# Nanobody substitutions against a group-specific protein from Bacillaceae

A tryptophan, with glutamates close by on either side, marks a site formed by strands and loops on a group-specific protein from Bacillaceae. This protein is the target, and the binder is a 126-residue nanobody. All structures here are computed, so every effect on binding is a prediction, not a measurement.

Target sequence: MELPNGVTGFYEGNDEPPKMDSKQLKTLCFNYVKTNSGKILEVWEPREGTNFFNIEVNIQDRLFHILLNEHYPLLAFASDVTFAQINFIDEPLLSELFSSSYNVLKAEDLNNPLFVDQINNLNKAEVAQIKYWKPQRIGDVIFNFWD

Starting nanobody: QVQLQESGGGLVMTGGSLRLSCAVSGRGIRYLTFAWFRQAPGKEREFVSGMRWRDGTTYSADSVKDRFTISRDKTKNTVYLQMNSLKPEDTAVYYCAASTRITFLVLREPSDFDYWGQGTQVTVSS

Backbone model:
Amino acid sequence: MELPNGVTGFYEGNDEPPKMDSKQLKTLCFNYVKTNSGKILEVWEPREGTNFFNIEVNIQDRLFHILLNEHYPLLAFASDVTFAQINFIDEPLLSELFSSSYNVLKAEDLNNPLFVDQINNLNKAEVAQIKYWKPQRIGDVIFNFWD
Amino acid sequence: QVQLQESGGGLVMTGGSLRLSCAVSGRGIRYLTFAWFRQAPGKEREFVSGMRWRDGTTYSADSVKDRFTISRDKTKNTVYLQMNSLKPEDTAVYYCAASTRITFLVLREPSDFDYWGQGTQVTVSS
């Protein structure tokens, strides 16, 4: 997977990438939890220091997170999110629901090591952050806590 | 990393008050959940009170909830434990702890916390 320019949330000068709107994701999550004995527990929006939306849910006694990149329709699921570490999982039923609107990423792909040929499209500000933070996985670049 | 330094412990008479401080330094403080734990001689470390930094939500063990209050000062990056109506059974080493877990869940177990201070002694005499 080659990473798109601006996926990290870093850019040069005035070249800020467009931002995703979380309203559609929130609506899909709300409708799903209502019909599946679930709840949205909390929503974290991107702010200084992160590049992703994070929606924590409890559905049928399973607690997990739905993550959306701030700039691209790249969506993932996680069983646990800690500062600087995300435990990616797959949610097949939700993946099917969200795939019409989002590029739903698989945990196996997000856990893959980061190689040089995957960052060819990134801008110089993003490459500088990668050199500094030394992320180990593709998922750590797409969903980062870089401030 | 996150670094925690407790202060404010000491000797106090039964019924007295004491305020513990935990100075916090490092990155990502706004994502952290903080807690006070205590360990009396010969006992396991037990939860006292916790707080999510982001929104200031607090929770306390039933044994102290009417007497102890956790709080924060955002400008000084400091977590406090105000302890009132102190009893001899409150005698312990008090630890400040921080968790990196980003969750709505109430975190109460020592294993939930990634960073710990060195502790400050509180002694309540009769």

Numbering is sequential along each chain and follows no antibody scheme. Substitutions are always in the binder, and each round modifies the running best, initially the starting nanobody.

## Round 1: R54→Y/L105→E

In CDR2, R54 forms a salt bridge with target E42 and rests against target W44. In CDR3, L105 touches target L63. R54→Y/L105→E may render the binder far less potent than the running best in the model.

No reliable pose emerges. Removing a positive charge near E42 and placing a carboxylate beside a leucine could each be costly.

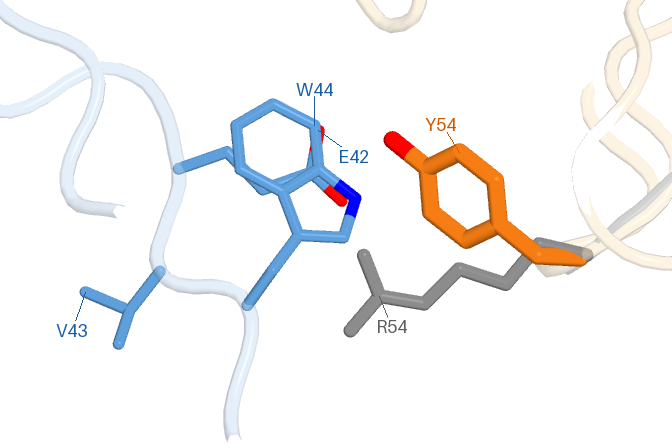
R54→Y overlaid on the earlier pose near target E42 and W44, with the old side chain gray, the new one orange and target residues blue. The close-ups each come from a single predicted structure, whose polar contacts are dashed; the discussion ignores those that don't recur across predictions.

## Round 2: Y31→I

Y31, in CDR1, lies against target T50 and F83. The predicted outcome for Y31→I, compared with the running best, is a large loss.

The variant cannot be placed with confidence. Isoleucine is hydrophobic but lacks tyrosine's reach, flat ring and hydroxyl, so hydrophobicity alone seems insufficient here.

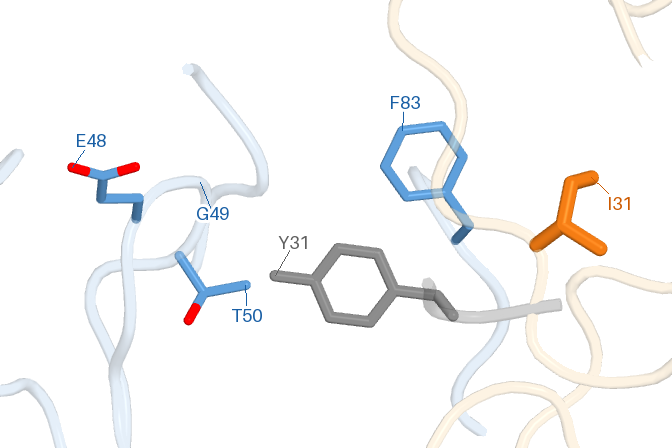
Y31→I overlaid on the earlier pose near target T50 and F83.

## Round 3: D55→E/I102→E

D55, in CDR2, sits near the like charge of target E42. I102, in CDR3, nestles among target W44, V81 and F145 and makes a backbone hydrogen bond with V81. Carrying D55→E/I102→E, the binder is predicted to be much weaker than the running best.

Its pose is uncertain. Glutamate at 55 preserves the possible repulsion, while glutamate at 102 would bury a charge among nonpolar groups.

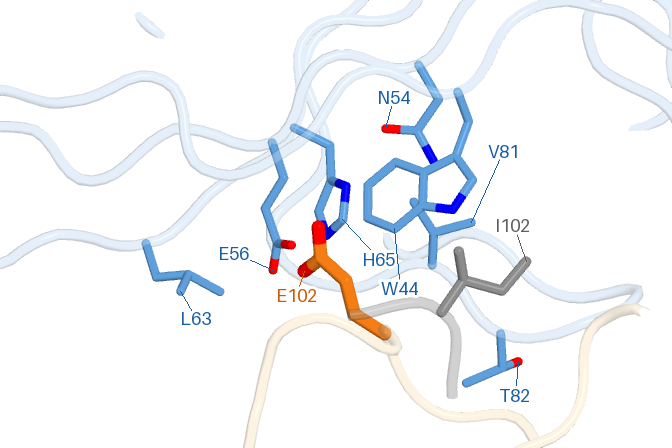
I102→E overlaid on the earlier pose near target W44 and V81.

## Round 4: G28→F/R101→S

G28, in CDR1, only grazes target F83. R101, in CDR3, pairs its charge with target D80 and leans on target T82. The modelled grip of G28→F/R101→S loosens sharply.

No dependable complex forms. Serine cannot replace the salt bridge, and phenylalanine may crowd or reshape CDR1.

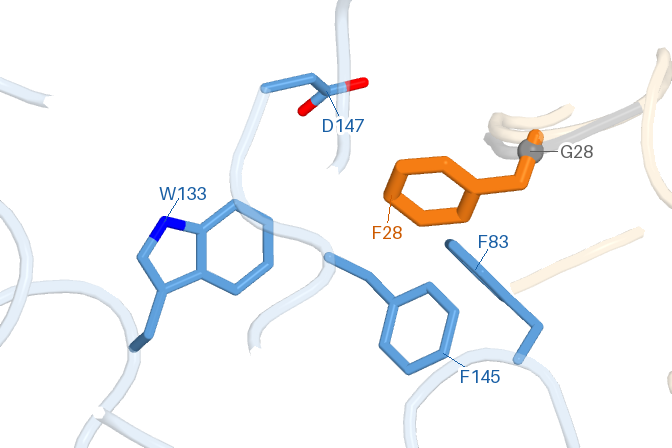
G28→F overlaid on the earlier pose near target F83 and W133.

## Round 5: R101→Y

This substitution changes only R101, the partner of target D80 and T82. The computed verdict on R101→Y is strongly detrimental.

Again the pose is unresolved. Tyrosine supplies bulk and a hydrogen-bond donor but no positive charge, suggesting that the salt bridge with D80 matters.

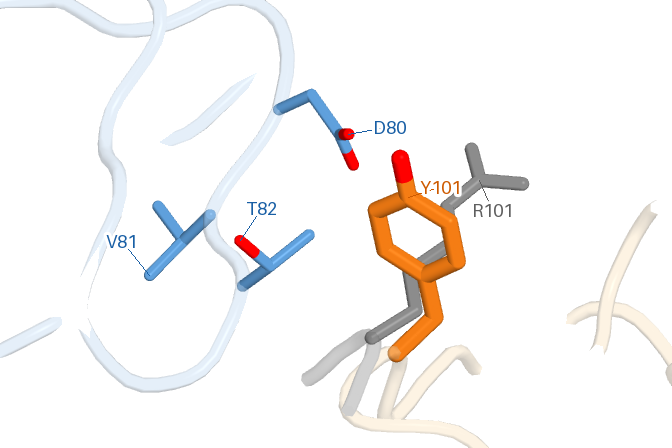
R101→Y overlaid on the earlier pose near target D80 and T82.

## Round 6: R54→I/T103→S

R54 contacts target E42 and W44, while T103, in CDR3, hydrogen-bonds to target E56. R54→I/T103→S is predicted to leave the binder far less potent than the running best.

The model settles on no clear pose. Serine retains a hydroxyl, so the lost charge at 54 is a plausible cause, although threonine's methyl group could also matter.

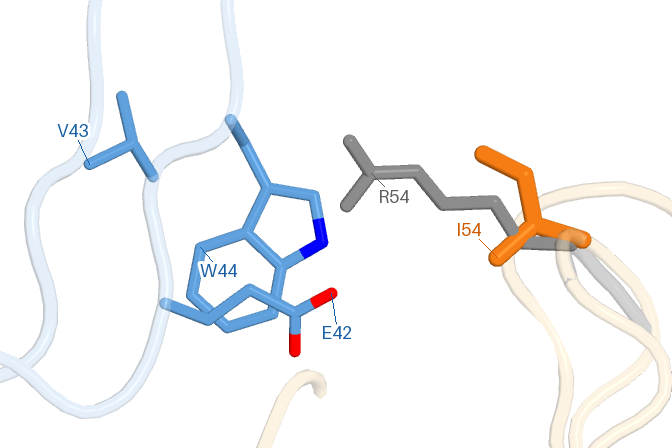
R54→I overlaid on the earlier pose near target E42 and W44.

## Round 7: R27→W/F104→L

R27, in CDR1, touches target W133 and forms a salt bridge with target D147. F104, in CDR3, rests on target L41, and its backbone hydrogen-bonds to target E56. The expected outcome for R27→W/F104→L is a heavy loss.

No trustworthy pose remains. Tryptophan may be a poor partner for D147, and leucine may cover L41 less well.

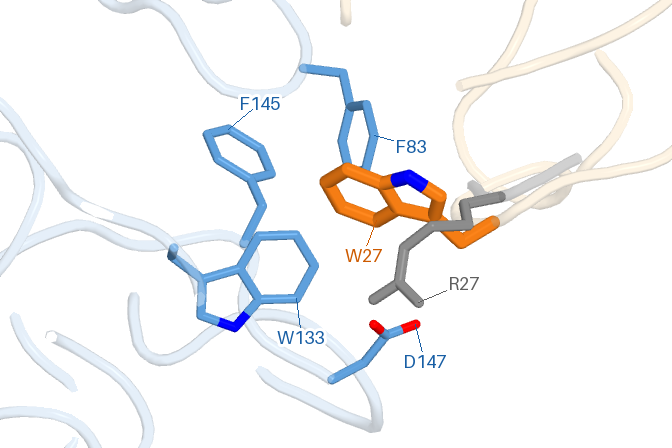
R27→W near target W133 and D147.

## Round 8: R30→H/R54→K

R30, in CDR1, lies against target E48 and hydrogen-bonds to its backbone. R54 contacts target E42 and W44. Carrying R30→H/R54→K, the binder is probably stronger than the running best, according to the model.

H30 shifts to target R47, making both a hydrogen bond and a packing contact. K54 keeps the old contacts and adds a hydrogen bond to the backbone of target V43. Elsewhere, binder Y31 reaches W44, R27 bonds to the backbone of target F145, and I102 trades F145 for target T82.

Lysine preserves the charge that tyrosine and isoleucine lacked, and histidine may sit more comfortably than arginine beside R47. Their contributions cannot be separated, and both enter the running best.

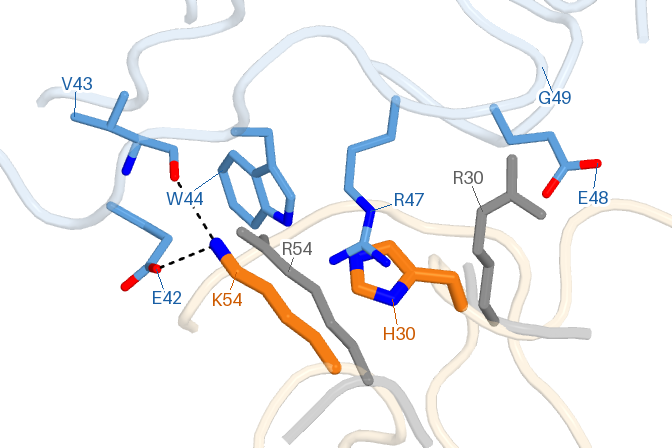
R30→H/R54→K near target E42, V43, W44, R47 and E48.

## Round 9: T103→V

T103 hydrogen-bonds to target E56. The predicted grip of the T103→V variant loosens greatly.

It has no well-defined pose. Valine has nearly threonine's shape but no hydroxyl, which points to the lost hydrogen bond. Serine in round 6 kept that group but came with a second substitution.

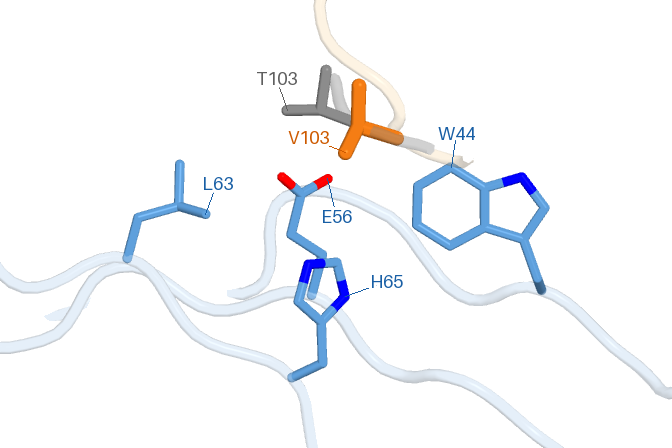
T103→V near target E56, L63 and H65.

## Round 10: T100→S/I102→T

T100, in CDR3, makes a backbone hydrogen bond with target F83. I102 touches target W44, V81 and T82 and bonds to the V81 backbone. The modelled verdict on T100→S/I102→T is severely detrimental.

No convincing pose is found. Both residues could still make backbone bonds, so the smaller, more polar side chain at 102 is a reasonable suspect.

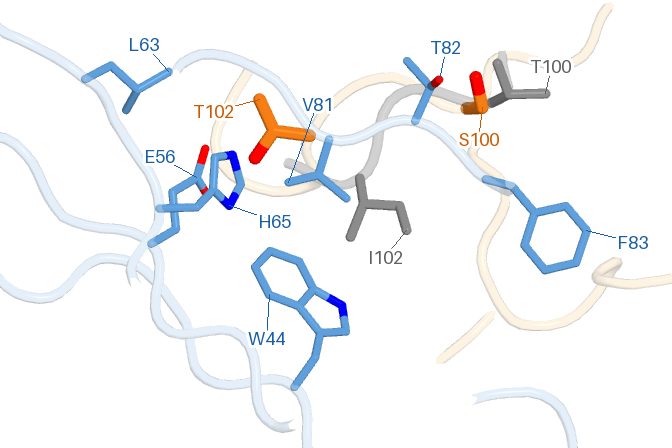
T100→S/I102→T overlaid on the earlier pose near target W44, V81 and F83.

## Round 11: I102→L/F104→L

I102 sits against target W44, V81 and T82, and F104 against target L41. In the prediction, I102→L/F104→L renders the binder far less potent than the running best.

The pose is unreliable although both positions stay hydrophobic. Isoleucine's branching may matter, but F104→L also appears in round 7 and could account for both losses.

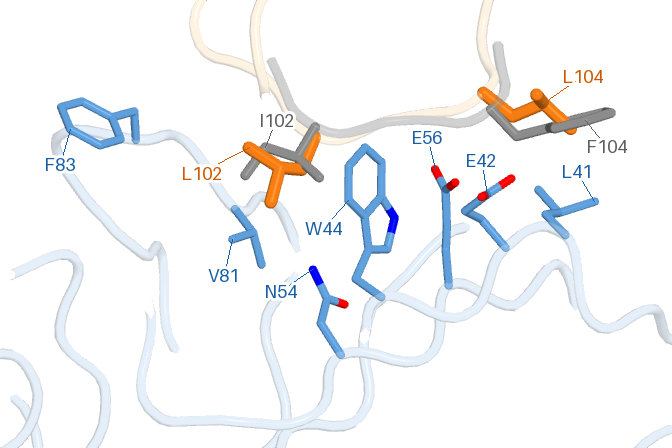
I102→L/F104→L near target L41, W44 and V81.

## Round 12: T100→N/R101→H

T100 bonds to the backbone of target F83, and R101 forms its salt bridge with target D80. The computed outcome for T100→N/R101→H is a loss.

N100 keeps the backbone bond and touches target T82 and F83. H101 contacts T82 but makes only a hydrogen bond to D80. Giving up the charge pair may outweigh the added packing.

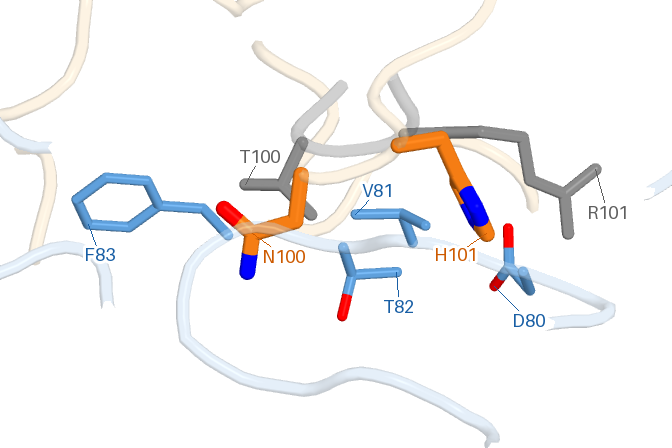
T100→N/R101→H near target D80, T82 and F83.

## Round 13: H30→W/I102→W

H30 touches and hydrogen-bonds to target R47, while I102 contacts target W44, V81 and T82. Carrying H30→W/I102→W, the binder is expected to be much weaker than the running best.

W30 lies against target W44 and R47 without the hydrogen bond. W102 keeps its backbone bond and spreads across target W44, T50, F52, N54, V81 and F145. These broader contacts do not explain the loss, though the large rings may strain the fit.

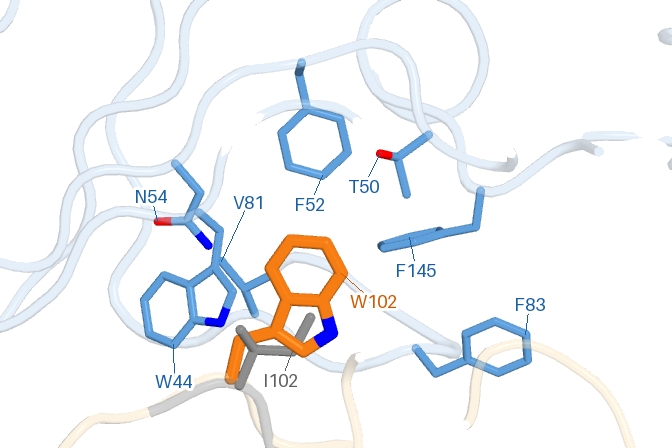
I102→W near target W44, F52, V81 and F145.

## Round 14: Y31→D/F104→Y

Y31 now touches target W44, T50 and F83 and hydrogen-bonds to T50. F104 rests on target L41. The computed grip of Y31→D/F104→Y loosens markedly.

The model cannot place the binder reliably. Aspartate puts a short, charged group where a ring met aromatic neighbours, a likely cost given round 2. The effect of the hydroxyl at 104 remains unknown.

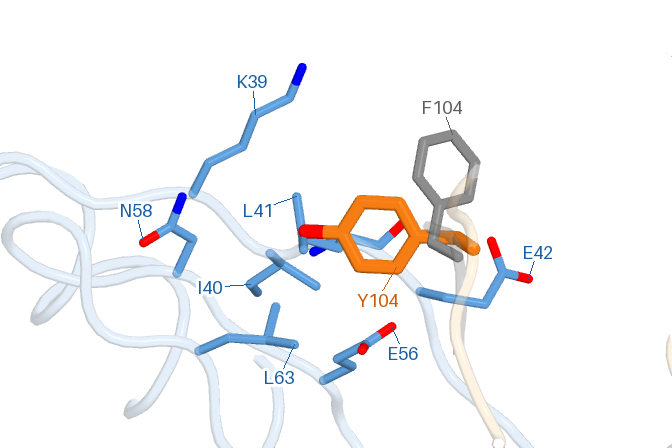
F104→Y overlaid on the earlier pose near target L41, E42 and E56.

## Round 15: R27→H/T100→S

R27 touches target F83 and W133, bonds to the backbone of target F145 and forms a salt bridge with target D147. T100 makes its backbone bond with F83. The predicted verdict on R27→H/T100→S is beneficial.

H27 gives up arginine's wider contacts, resting against D147 and hydrogen-bonding to it. S100 touches F83 and bonds to its backbone. Binder L32 also reaches F83, Y31 bonds to the backbone of target E45, and I102 returns from target T82 to F145.

The smaller side chains may let the loops settle better, though neither can be credited alone. Serine's tolerance here strengthens the case against I102→T in round 10. Both substitutions join the running best.

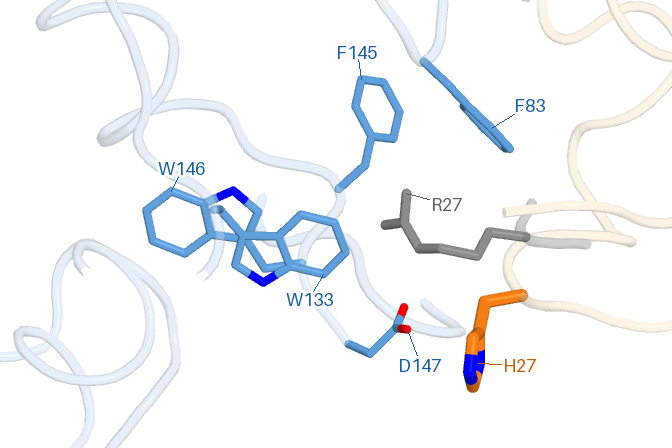
R27→H near target F83, W133, F145 and D147.

## Round 16: R101→K

R101 pairs with target D80 and touches target T82. R101→K may render the binder less potent than the running best, as modelled.

Lysine keeps both contacts, but binder Y31 loses its bond to the backbone of target E45. The local contacts leave the loss unexplained. Arginine's longer reach and planar tip may hold the pose better than charge alone.

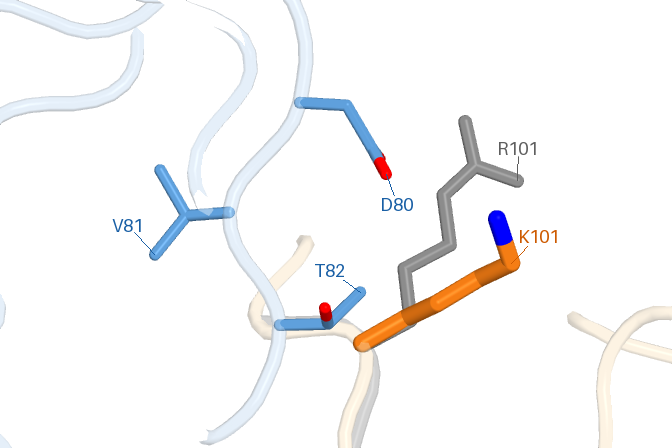
R101→K near target D80 and T82.

## Round 17: F104→R

F104 rests on target L41 and bonds through its backbone to target E56. The predicted outcome for F104→R, relative to the running best, is a gain.

R104 keeps both interactions and adds a salt bridge with target E42. Binder K54 now also packs against E42, and binder Y115 reaches target F83. Arginine probably suits this spot because its aliphatic stem covers L41 while its charge meets E42, a combination that leucine and tyrosine cannot offer. The substitution is carried forward.

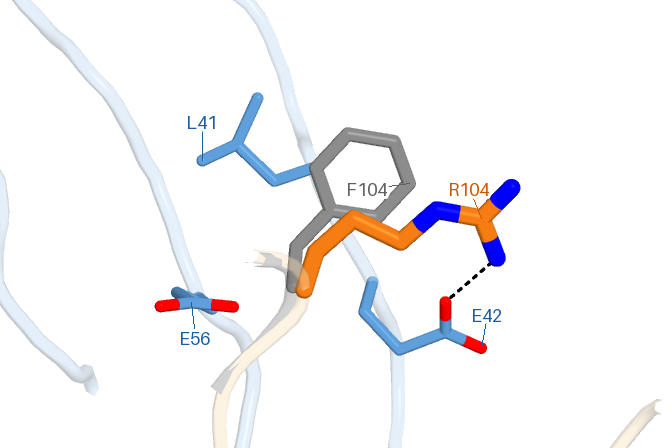
F104→R near target L41, E42 and E56.

## Round 18: Y31→G/I102→V

Y31 touches target W44, R47, T50 and F83, with hydrogen bonds to T50 and the backbones of target E45 and R47. I102 contacts target W44, V81 and F145. Carrying Y31→G/I102→V, the binder is predicted to be far weaker than the running best.

No credible pose results. Glycine removes a well-connected side chain and may suffice to explain the loss, leaving the cost of valine uncertain.

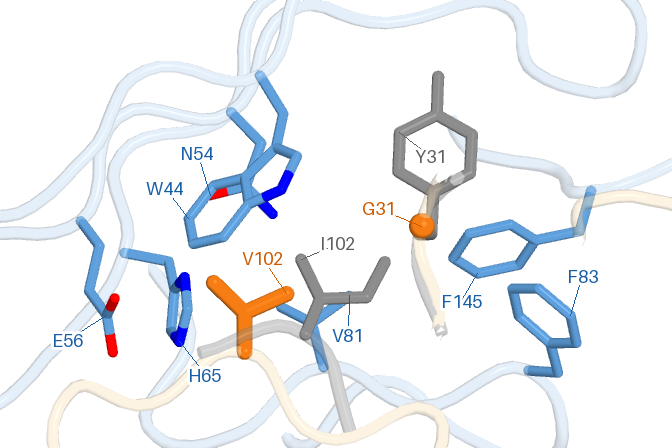
Y31→G/I102→V overlaid on the earlier pose near target W44, V81 and F83.

## The resulting design

The best design overall comes from round 17 and carries R27→H/R30→H/R54→K/T100→S/F104→R. It is predicted to bind far better than the starting nanobody, with moderate confidence in the modelled interface.

Final nanobody: QVQLQESGGGLVMTGGSLRLSCAVSGHGIHYLTFAWFRQAPGKEREFVSGMRWKDGTTYSADSVKDRFTISRDKTKNTVYLQMNSLKPEDTAVYYCAASSRITRLVLREPSDFDYWGQGTQVTVSS

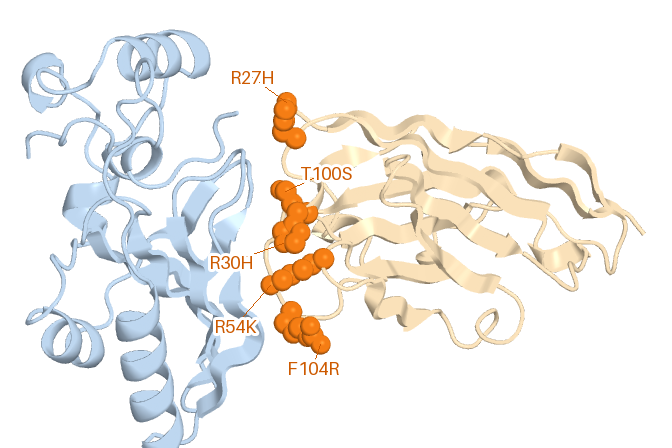
The final complex, with the target pale blue, the binder pale orange and side chains that differ from the start as orange spheres.

## What the target wants from a binder

The predictions favor two anchors around target W44: tyrosine at binder position 31, combining a ring with a hydrogen-bonding tip, and isoleucine at 102, whose backbone pairs with target V81. Every replacement tried at either position fares much worse, although those at 102 all accompany another substitution.

The surrounding acids call for positive or polar partners. Binder R52, K54 and R104 converge on target E42, with R104 also covering target L41. Target D80 prefers arginine at 101, even over lysine, and target E56 appears to need the hydroxyl of binder T103. Histidines at 27 and 30 and serine at 100 suit target D147, R47 and F83 respectively, though each is supported only as part of a pair.

The predictions argue against removing the positive charge at 54 or 101, stripping the ring from 31, or making 103 nonpolar. They also discourage changing the size or polarity of 102, where even a much broader contact surface comes with weaker predicted binding.